A protein site that mixes exposed hydrophobic strands with charged, polar loops poses a chemical problem: a binder has to cover the nonpolar surface without burying charges or hydrogen-bonding groups that have no partner. The site studied here, on an F-box domain-containing protein from Rachicladosporium, was of that kind, and the binder was a 91-residue minibinder. All structures and binding outcomes came from computer models, not from measurement.

Target sequence: MSTRIPERRATLLTLPVEVRNEIYSYLLPKRHHLEKTTYIRGSSVSVSHRPPQGVLLLIHPVISQELFDYHRHVARYHLIISHGFALTGEDRDFNSIFTPDVLKCIRHLDIYILANAALLRSFPSETPETAWAEIGRRLEGLCKVFAHSPYLKRVNLRWFDGLPPGPTQLKLKILEVLGTLPREVSFVVDRACYARSFPDIHPPSKVLRQAVDEVIRRLNER

Starting binder: GVKYVVYILVIVNNELLKYEYDSKTDDPKELLKEFKKNLKKVIDELISQGYIDKVEPEDVENAIKQFKELMKAAMKRGINTIVVIALLGLD

This is the structural model for those sequences.
């Protein structure tokens, strides 16, 4: 009768963490996923990488946690904040989109500020001033949801102004609410331009970019 | 005459592109057919211009879903303008 010594098993956990992260990159490939669309808010949310789901979460508690950590590190969440059809309060309440489970996944948030002249044509009573005010109120609602997030670290701002010219400083005042986000959050401006008709390319505006950069620099020095 | 004006706003690689077309029908099925045709035209042009290499089927379906919802809302409210924001090739 032979005696068997238990064999040591090779597992994912015996690999260096760098190798495990490379494996995770194949399990969670970059593939844009639309989380939620709402016409009424003039907003949509997408993410560059789907969060871990299903059987991936059942493999092992350490691997599941590493998969979430990997996802949070690589994923970019995209949110468009615009103006348009507004219902009382609902357009500024992001809690139905950014539940606690979703918030814990968000380290990098790309915010697209979009002012769009086509929406003014749909609503004759709307002016450029009320459109910018509405964008500001929606941004405030977003900031309330993230005000206590320990996970959010980076906000990338992309600014597209498709409305008639007006005082740049008044438009930029809407960005002050970003100062209510946790101090650990850093802000970057990726793009600031005036929107034009397709197929024209929207070149960056040096004047607009410089003005946005000054506000963002102050926010980062808070 | 023109029954609807449709805008397709595309965000791709940190660029915002605006395409628009007029529709002379108020039939939901024909509106959807026109949208799919024009969305394909925009995507083909983006690929031709080098803005994107390809489009994921999910991104196309999401734009179509958005158009369906916006079309219904516009008809319900008597609004002649439909604005679709398509997220294609985001980084």
């Amino acid at each position: 009768m032979s005696t068997r010594i238990p064999e040591r098993r090779a597992t994912l956990l015996t690999l260096p963490v760098e190798v495990r992260n490379e494996i995770y990159s194949y399990l969670l490939p970059k593939r844009h996923h639309l989380e939620k669309t709402t016409y009424i808010r003039g907003s949509s949310v997408s993410v560059s990488h789907r969060p871990p789901q299903g059987v991936l979460l059942l493999i092992h508690p350490v691997i599941s946690q590493e998969l979430f950590d990997y996802h949070r590190h690589v994923a970019r969440y995209h949110l468009i904040i615009s103006h348009g059809f507004a219902l009382t309060g609902e357009d500024r309440d992001f809690n139905s989109i950014f539940t606690p489970d979703v918030l814990k996944c968000i380290r990098h948030l790309d915010i697209y500020i979009l002012a769009n002249a086509a929406l003014l044509r749909s609503f004759p009573s709307e002016t450029p001033e009320t459109a910018w005010a509405e964008i500001g109120r929606r941004l405030e609602g977003l900031c309330k949801v993230f005000a206590h997030s320990p996970y959010l670290k980076r906000v990338n701002l992309r600014w597209f102004d498709g409305l008639p010219p007006g005082p740049t400083q008044l438009k930029l005042k809407i960005l002050e609410v970003l100062g209510t986000l946790p101090r650990e959050v850093s802000f970057v401006v990726d793009r600031a331009c005036y929107a034009r008709s397709f197929p024209d390319i929207h070149p960056p505006s040096k004047v607009l970019r410089q003005a946005v950069d000054e506000v963002i620099r102050r926010l980062n020095e808070r | 005459g023109v029954k609807y004006v449709v805008y397709i706003l595309v965000i791709v690689n940190n660029e915002l592109l605006k395409y628009e077309y007029d529709s002379k029908t108020d039939d939901p099925k024909e509106l959807l057919k026109e949208f799919k045709k024009n969305l394909k035209k925009v995507i083909d042009e983006l690929i031709s211009q080098g803005y994107i290499d390809k489009v994921e089927p999910e991104d196309v379906e999401n734009a179509i879903k958005q158009f369906k919802e916006l079309m219904k809302a516009a008809m319900k409210r008597g609004i002649n303008t439909i604005v679709v924001i398509a997220l294609l090739g985001l980084d």

Each candidate was made from the parent sequence, meaning the best design up to that point, and compared with it. Edits came in pairs, so neither one could simply be given the credit or blame.

## Candidate 1: E58->R/E69->R

The E58->R/E69->R variant was compared with the parent sequence, and its predicted binding was far worse. In the binder's second helix, E58 had formed a salt bridge with target R50, while E69 had grazed target T37. The variant could not be placed reliably on the target. Setting arginine opposite arginine was a plausible cause, though E69->R may have contributed.

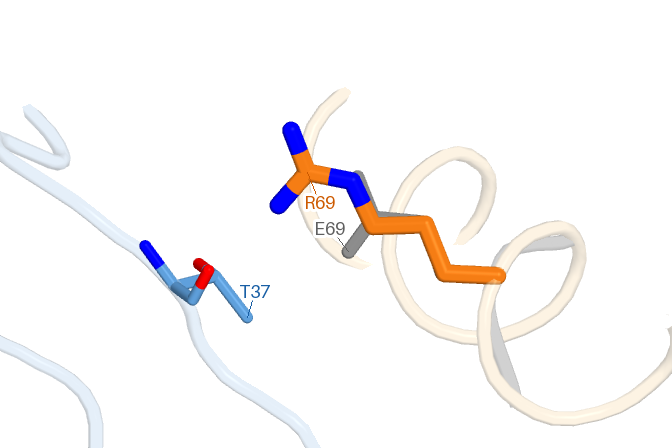
The E69->R edit near target T37, overlaid on the parent's pose, with the old side chain gray, the new one orange and the target blue. Dashes in these pictures mark polar contacts in a single prediction; some don't hold up in repeat predictions, and the text doesn't count them.

## Candidate 2: E15->S/I79->M

With E15->S/I79->M, the model predicted essentially no change in binding. Binder E15, in the second strand, had paired with the charge of target R191, whereas serine only brushed target F160. In a binder loop, methionine lay against target F85 and F123, as I79 had. The pose shifted, but that salt bridge appeared dispensable. The parent sequence was kept.

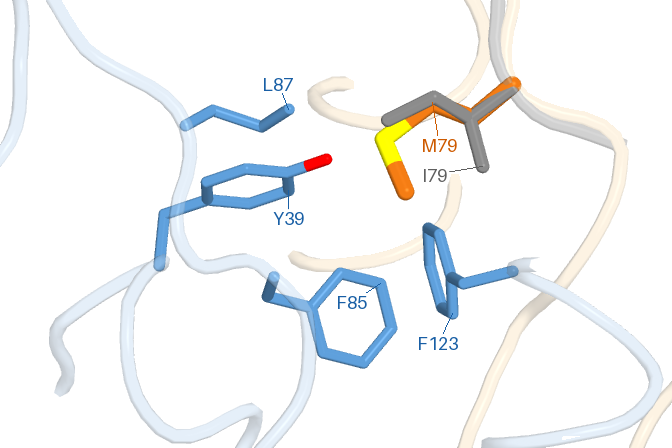
The I79->M edit among target Y39, F85, L87 and F123, with the old binder overlaid on the new pose.

## Candidate 3: E15->Q/L70->K

Upon E15->Q/L70->K, the complex was predicted to form far less readily. No dependable pose emerged. Since serine had been tolerated at binder position 15, losing that charge seemed an insufficient explanation. Suspicion fell on the second helix, where a positive lysine replaced the leucine that had rested on target Y39.

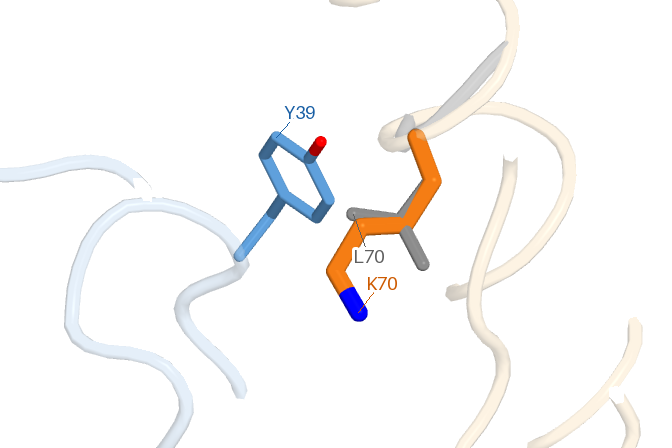
The L70->K edit beside target Y39, overlaid on the parent's pose.

## Candidate 4: N14->G/L90->A

For the N14->G/L90->A variant, the modelled interface bound about as well as before. Binder loop residue N14 had hydrogen-bonded to target R158 and, through the backbone, to R191; glycine barely reached either. Near the binder's C-terminus, alanine kept L90's contact with target H78 but lost those with H32. Neither original side chain seemed essential here, and the parent sequence stood.

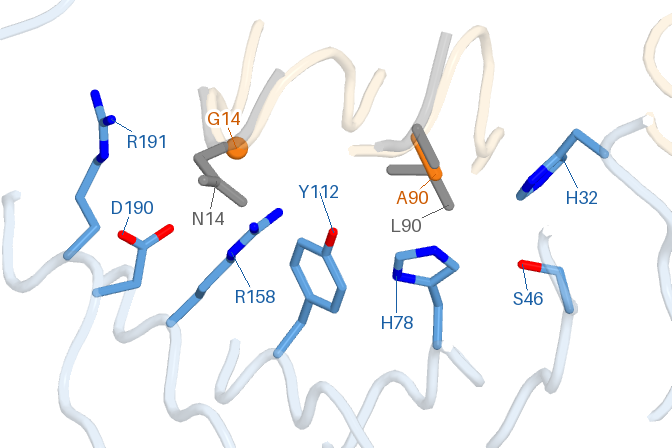
The L90->A and N14->G edits with target H32, S46, H78, Y112, R158, D190 and R191.

## Candidate 5: I11->V/E45->H

When I11->V/E45->H was assessed, its predicted binding was about equivalent. In the binder's first strand, the shorter valine still met target Y112 but no longer I80. In the first helix, histidine kept E45's contact with target F198 and added P199. The small loss and gain may have cancelled, or both may have mattered little. Neither edit was kept.

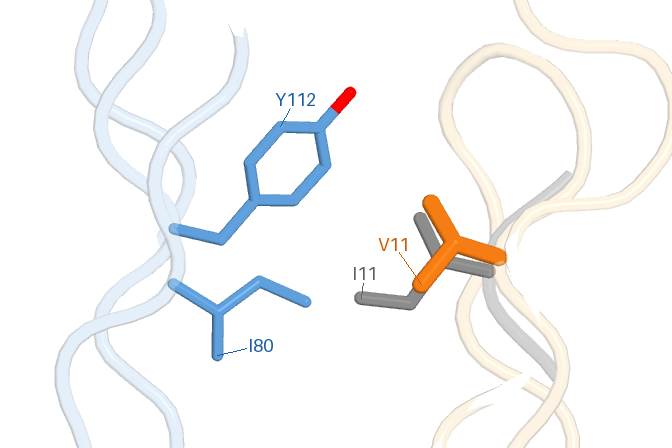
The I11->V edit beside target I80 and Y112.

## Candidate 6: E56->N/L70->I

Giving the binder E56->N/L70->I left the expected binding about the same. Binder loop residue E56 had only skimmed target R31, and asparagine found no lasting partner. Isoleucine at position 70 leaned on target Y39 just as leucine had. Little changed chemically at the interface, and the parent sequence remained.

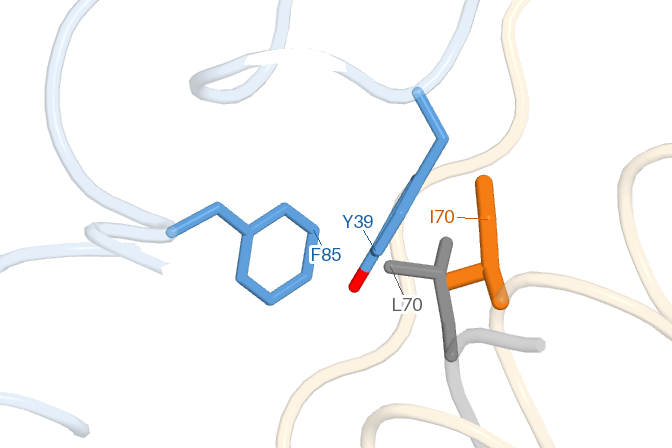
The L70->I edit near target Y39 and F85.

## Candidate 7: K18->E/L90->V

Upon K18->E/L90->V, the complex was predicted to form more readily. In the binder's second strand, K18 had lain against target S197. Glutamate preserved its backbone hydrogen bond with target F198 and added a salt bridge to R121, suggesting that an acid suited this arginine-rich region. Binder V90 still touched target H32 and H78, though without the backbone bond to H32. Binder I11 also gained contact with target F160, and L16 with A195. Both edits entered the parent sequence.

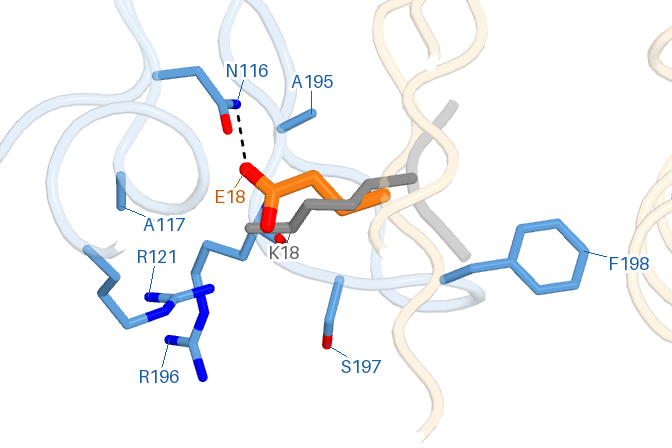
The K18->E edit with target N116, A117, R121 and A195 through F198.

## Candidate 8: Y7->A/N62->H

For the Y7->A/N62->H variant, the interface was predicted to bind better. Alanine in the binder's first strand gave up most of Y7's contact with target A118. In the second helix, N62 had touched target L34, whereas histidine nestled against H33 and T38 and hydrogen-bonded to E35. A polar ring plausibly suited that loop.

The pose also shifted. Binder L16 gained a backbone hydrogen bond with target A195, and E18 traded its R121 salt bridge for a hydrogen bond to Y194, so the benefit may have been spread across the interface. Both edits were carried forward.

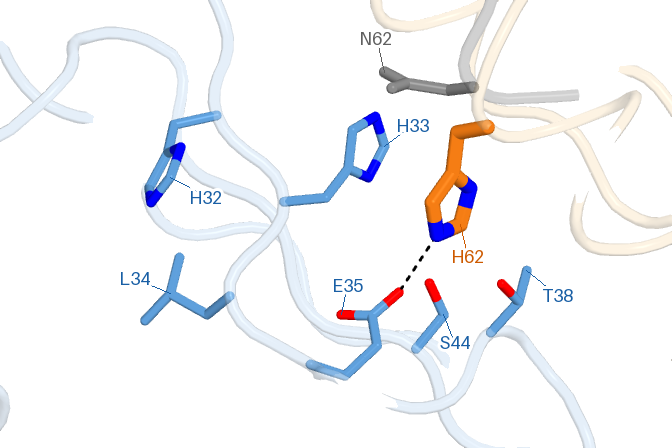
The N62->H edit with target H32 through E35, T38 and S44.

## Candidate 9: H62->T/A73->L

The H62->T/A73->L variant was judged against the parent sequence, and its predicted binding was worse. Both edits lay in the binder's second helix. Threonine touched target H33 and K36 but lost the hydrogen bond to E35. Leucine lost the contact A73 had made with target L87 and only grazed I40. Binder K65 also lost its bond to the backbone of target K36 and sat near that residue's like charge. Any of these changes could have hurt.

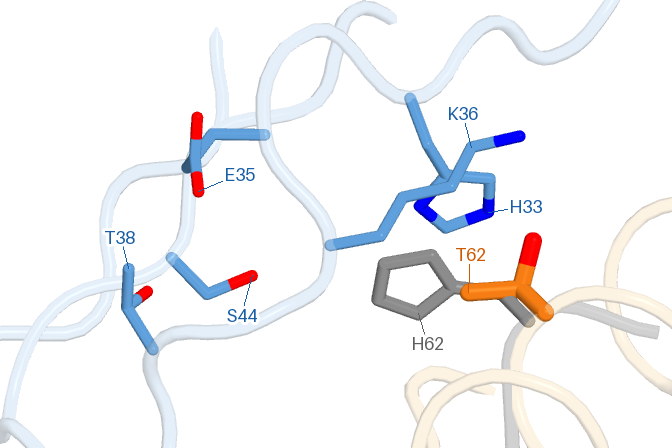
The H62->T edit with target H33, E35, K36, T38 and S44.

## Candidate 10: L9->P/E18->F

Introducing L9->P/E18->F brought a large predicted loss of binding. Binder position 9 moved from target N116 to L114. Phenylalanine at position 18 met target L114, N116 and F198 but could not make the hydrogen bond to Y194. Proline lacks a backbone NH and generally disrupts strands, so it may have distorted the binder's sheet, although losing the acid could also have counted.

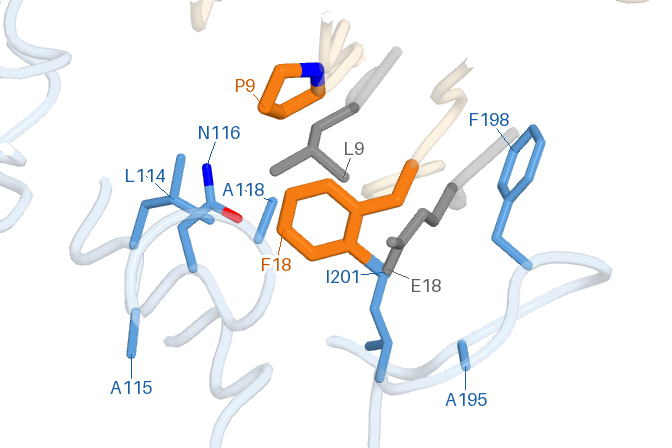
The E18->F and L9->P edits with target L114, A115, N116, A118, A195, F198 and I201.

## Candidate 11: N14->V/V90->A

Upon N14->V/V90->A, the modelled complex formed far less readily. Binder N14 had hydrogen-bonded to target R158 and the backbone of C193, and V90 had touched target H78; the variant had no trustworthy pose. Glycine at 14 and alanine at 90 had been tolerated together in an earlier parent. Perhaps the loop needed a backbone shape that asparagine and glycine adopt more easily than branched valine, or the shifted pose had made position 90 more important.

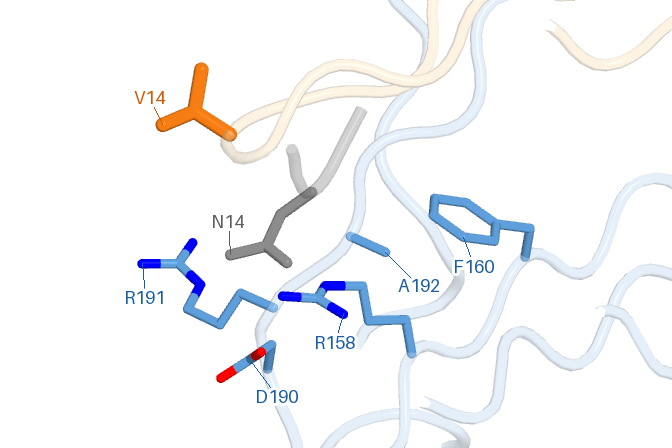
The N14->V edit near target R158, F160 and D190 through A192, overlaid on the parent's pose.

## Candidate 12: L46->F/E69->Y

For the L46->F/E69->Y variant, predicted binding was about unchanged. Binder position 46, in the first helix, lost a marginal contact with target F198. Tyrosine exchanged E69's hydrogen bonds to target T38 for contact with Y39. Elsewhere, binder L16 lost several contacts while E15 and Y51 engaged target R196. These trades apparently balanced, and the parent sequence was retained.

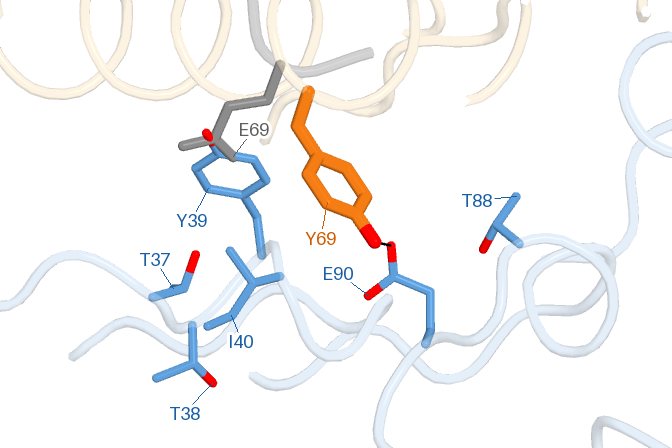
The E69->Y edit with target T37 through I40, T88 and E90.

## Candidate 13: L16->V/K65->P

The L16->V/K65->P variant was evaluated, and its computed binding was worse. In the binder's second strand, valine still touched target L114 and F160, but L16's contact with Y194 and backbone bonds with C193 and A195 were gone. Proline lost K65's hold on target K36 and T38 and may have bent the second helix, where binder E58 also lost contacts. Either edit could have been responsible.

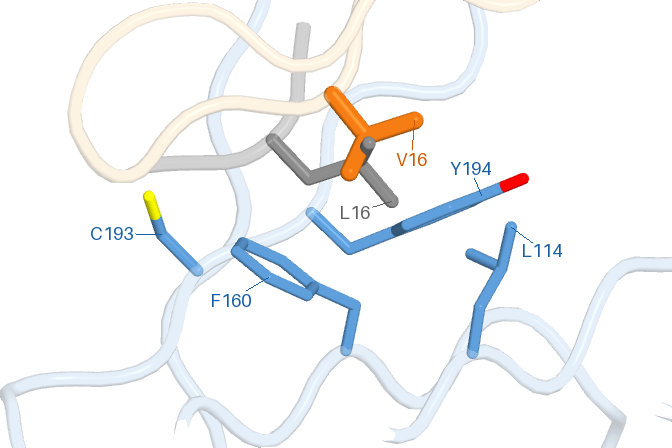
The L16->V edit with target L114, F160, C193 and Y194.

## Candidate 14: L16->E/L87->F

With L16->E/L87->F, the expected result was a large loss of binding. Glutamate lost the same backbone bonds as valine had and placed a charge against hydrophobic target L114 and F160, probably at a high cost in shedding water. In the binder's third strand, phenylalanine kept L87's contacts with target H78 and Y112 and added I80, though crowding could not be excluded.

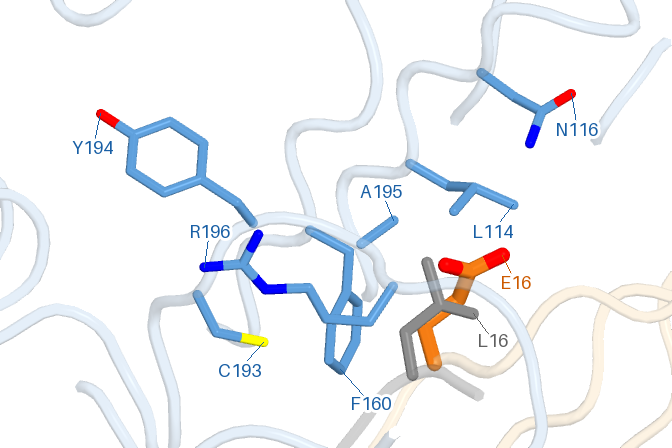
The L16->E edit with target L114, N116, F160 and C193 through R196.

## Candidate 15: E56->Y/L70->N

Upon E56->Y/L70->N, the complex was predicted to form more readily. Binder Y56 lay against target K30 as well as R31, and aromatic rings generally sit well along such long, positive side chains. Binder N70 left target Y39 for I40 and hydrogen-bonded to its backbone. A short, neutral amide may have supplied a bond that leucine and isoleucine could not, without lysine's length and charge. Binder E15 gained a salt bridge to target R196, while L16 and E18 let go of Y194. Both edits joined the parent sequence.

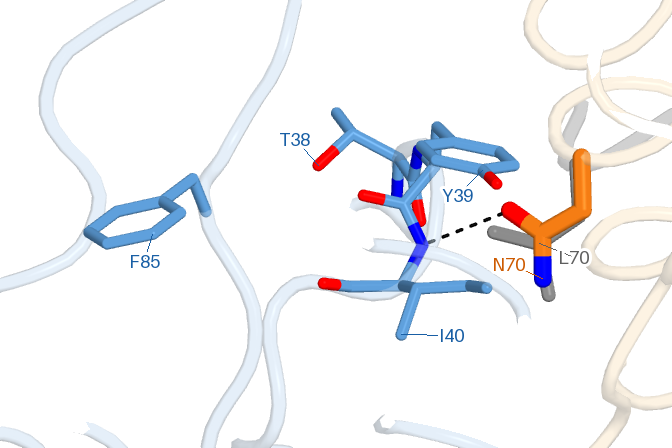
The L70->N edit with target T38, Y39, I40 and F85.

## Candidate 16: N14->Q/E45->L

For the N14->Q/E45->L variant, the modelled interface bound much as before. Glutamine lost binder N14's hydrogen bonds to target R158 and the D190 backbone, and leucine lost E45's faint contact with target F198. As with glycine, the bonds at position 14 appeared expendable. Neither edit was adopted.

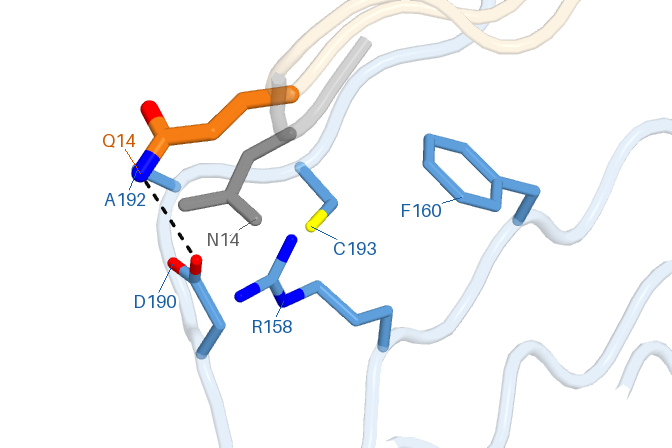
The N14->Q edit with target R158, F160, D190, A192 and C193.

## What the target wanted

The best design was candidate 15, which carried Y7->A/K18->E/E56->Y/N62->H/L70->N/L90->V. Its predicted binding was far better than that of the starting binder, and its interface was modelled with confidence.

Final binder: GVKYVVAILVIVNNELLEYEYDSKTDDPKELLKEFKKNLKKVIDELISQGYIDKVYPEDVEHAIKQFKENMKAAMKRGINTIVVIALLGVD

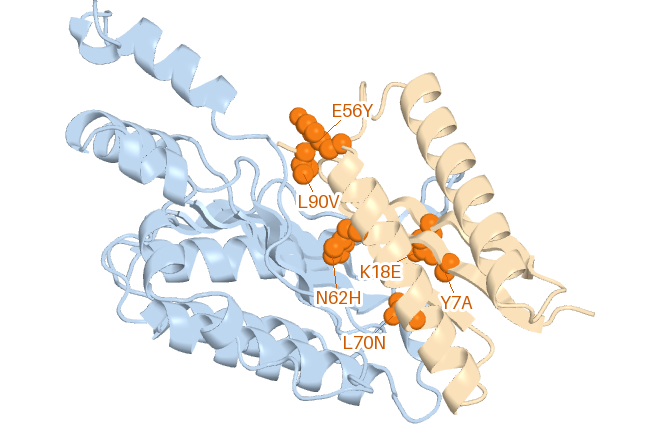
The final complex, with the target pale blue, the binder pale orange and the side chains changed from the start as orange spheres.

The predictions favored a hydrophobic center, with binder I11, L16, I85 and L87 covering target H78, I80, Y112, L114 and F160. Leucine looked best at position 16, where the backbone also paired with target R196.

Around that center they favored acids near the target's arginines: binder E15 with R196, E20 with R121, E58 with R50 and D59 with R31. Binder E18 ended up hydrogen-bonded to target N116. Along the target loop from K30 to I40, the preferred binder offered an aromatic Y56, a hydrogen-bonding H62 and a neutral, polar N70, with a small A73 against target L87.

With the caveat that every edit had a partner, the predictions argued against positive charge at binder positions 58, 69 and 70, an acid or a shorter side chain at 16, valine at 14, and proline within a strand or helix.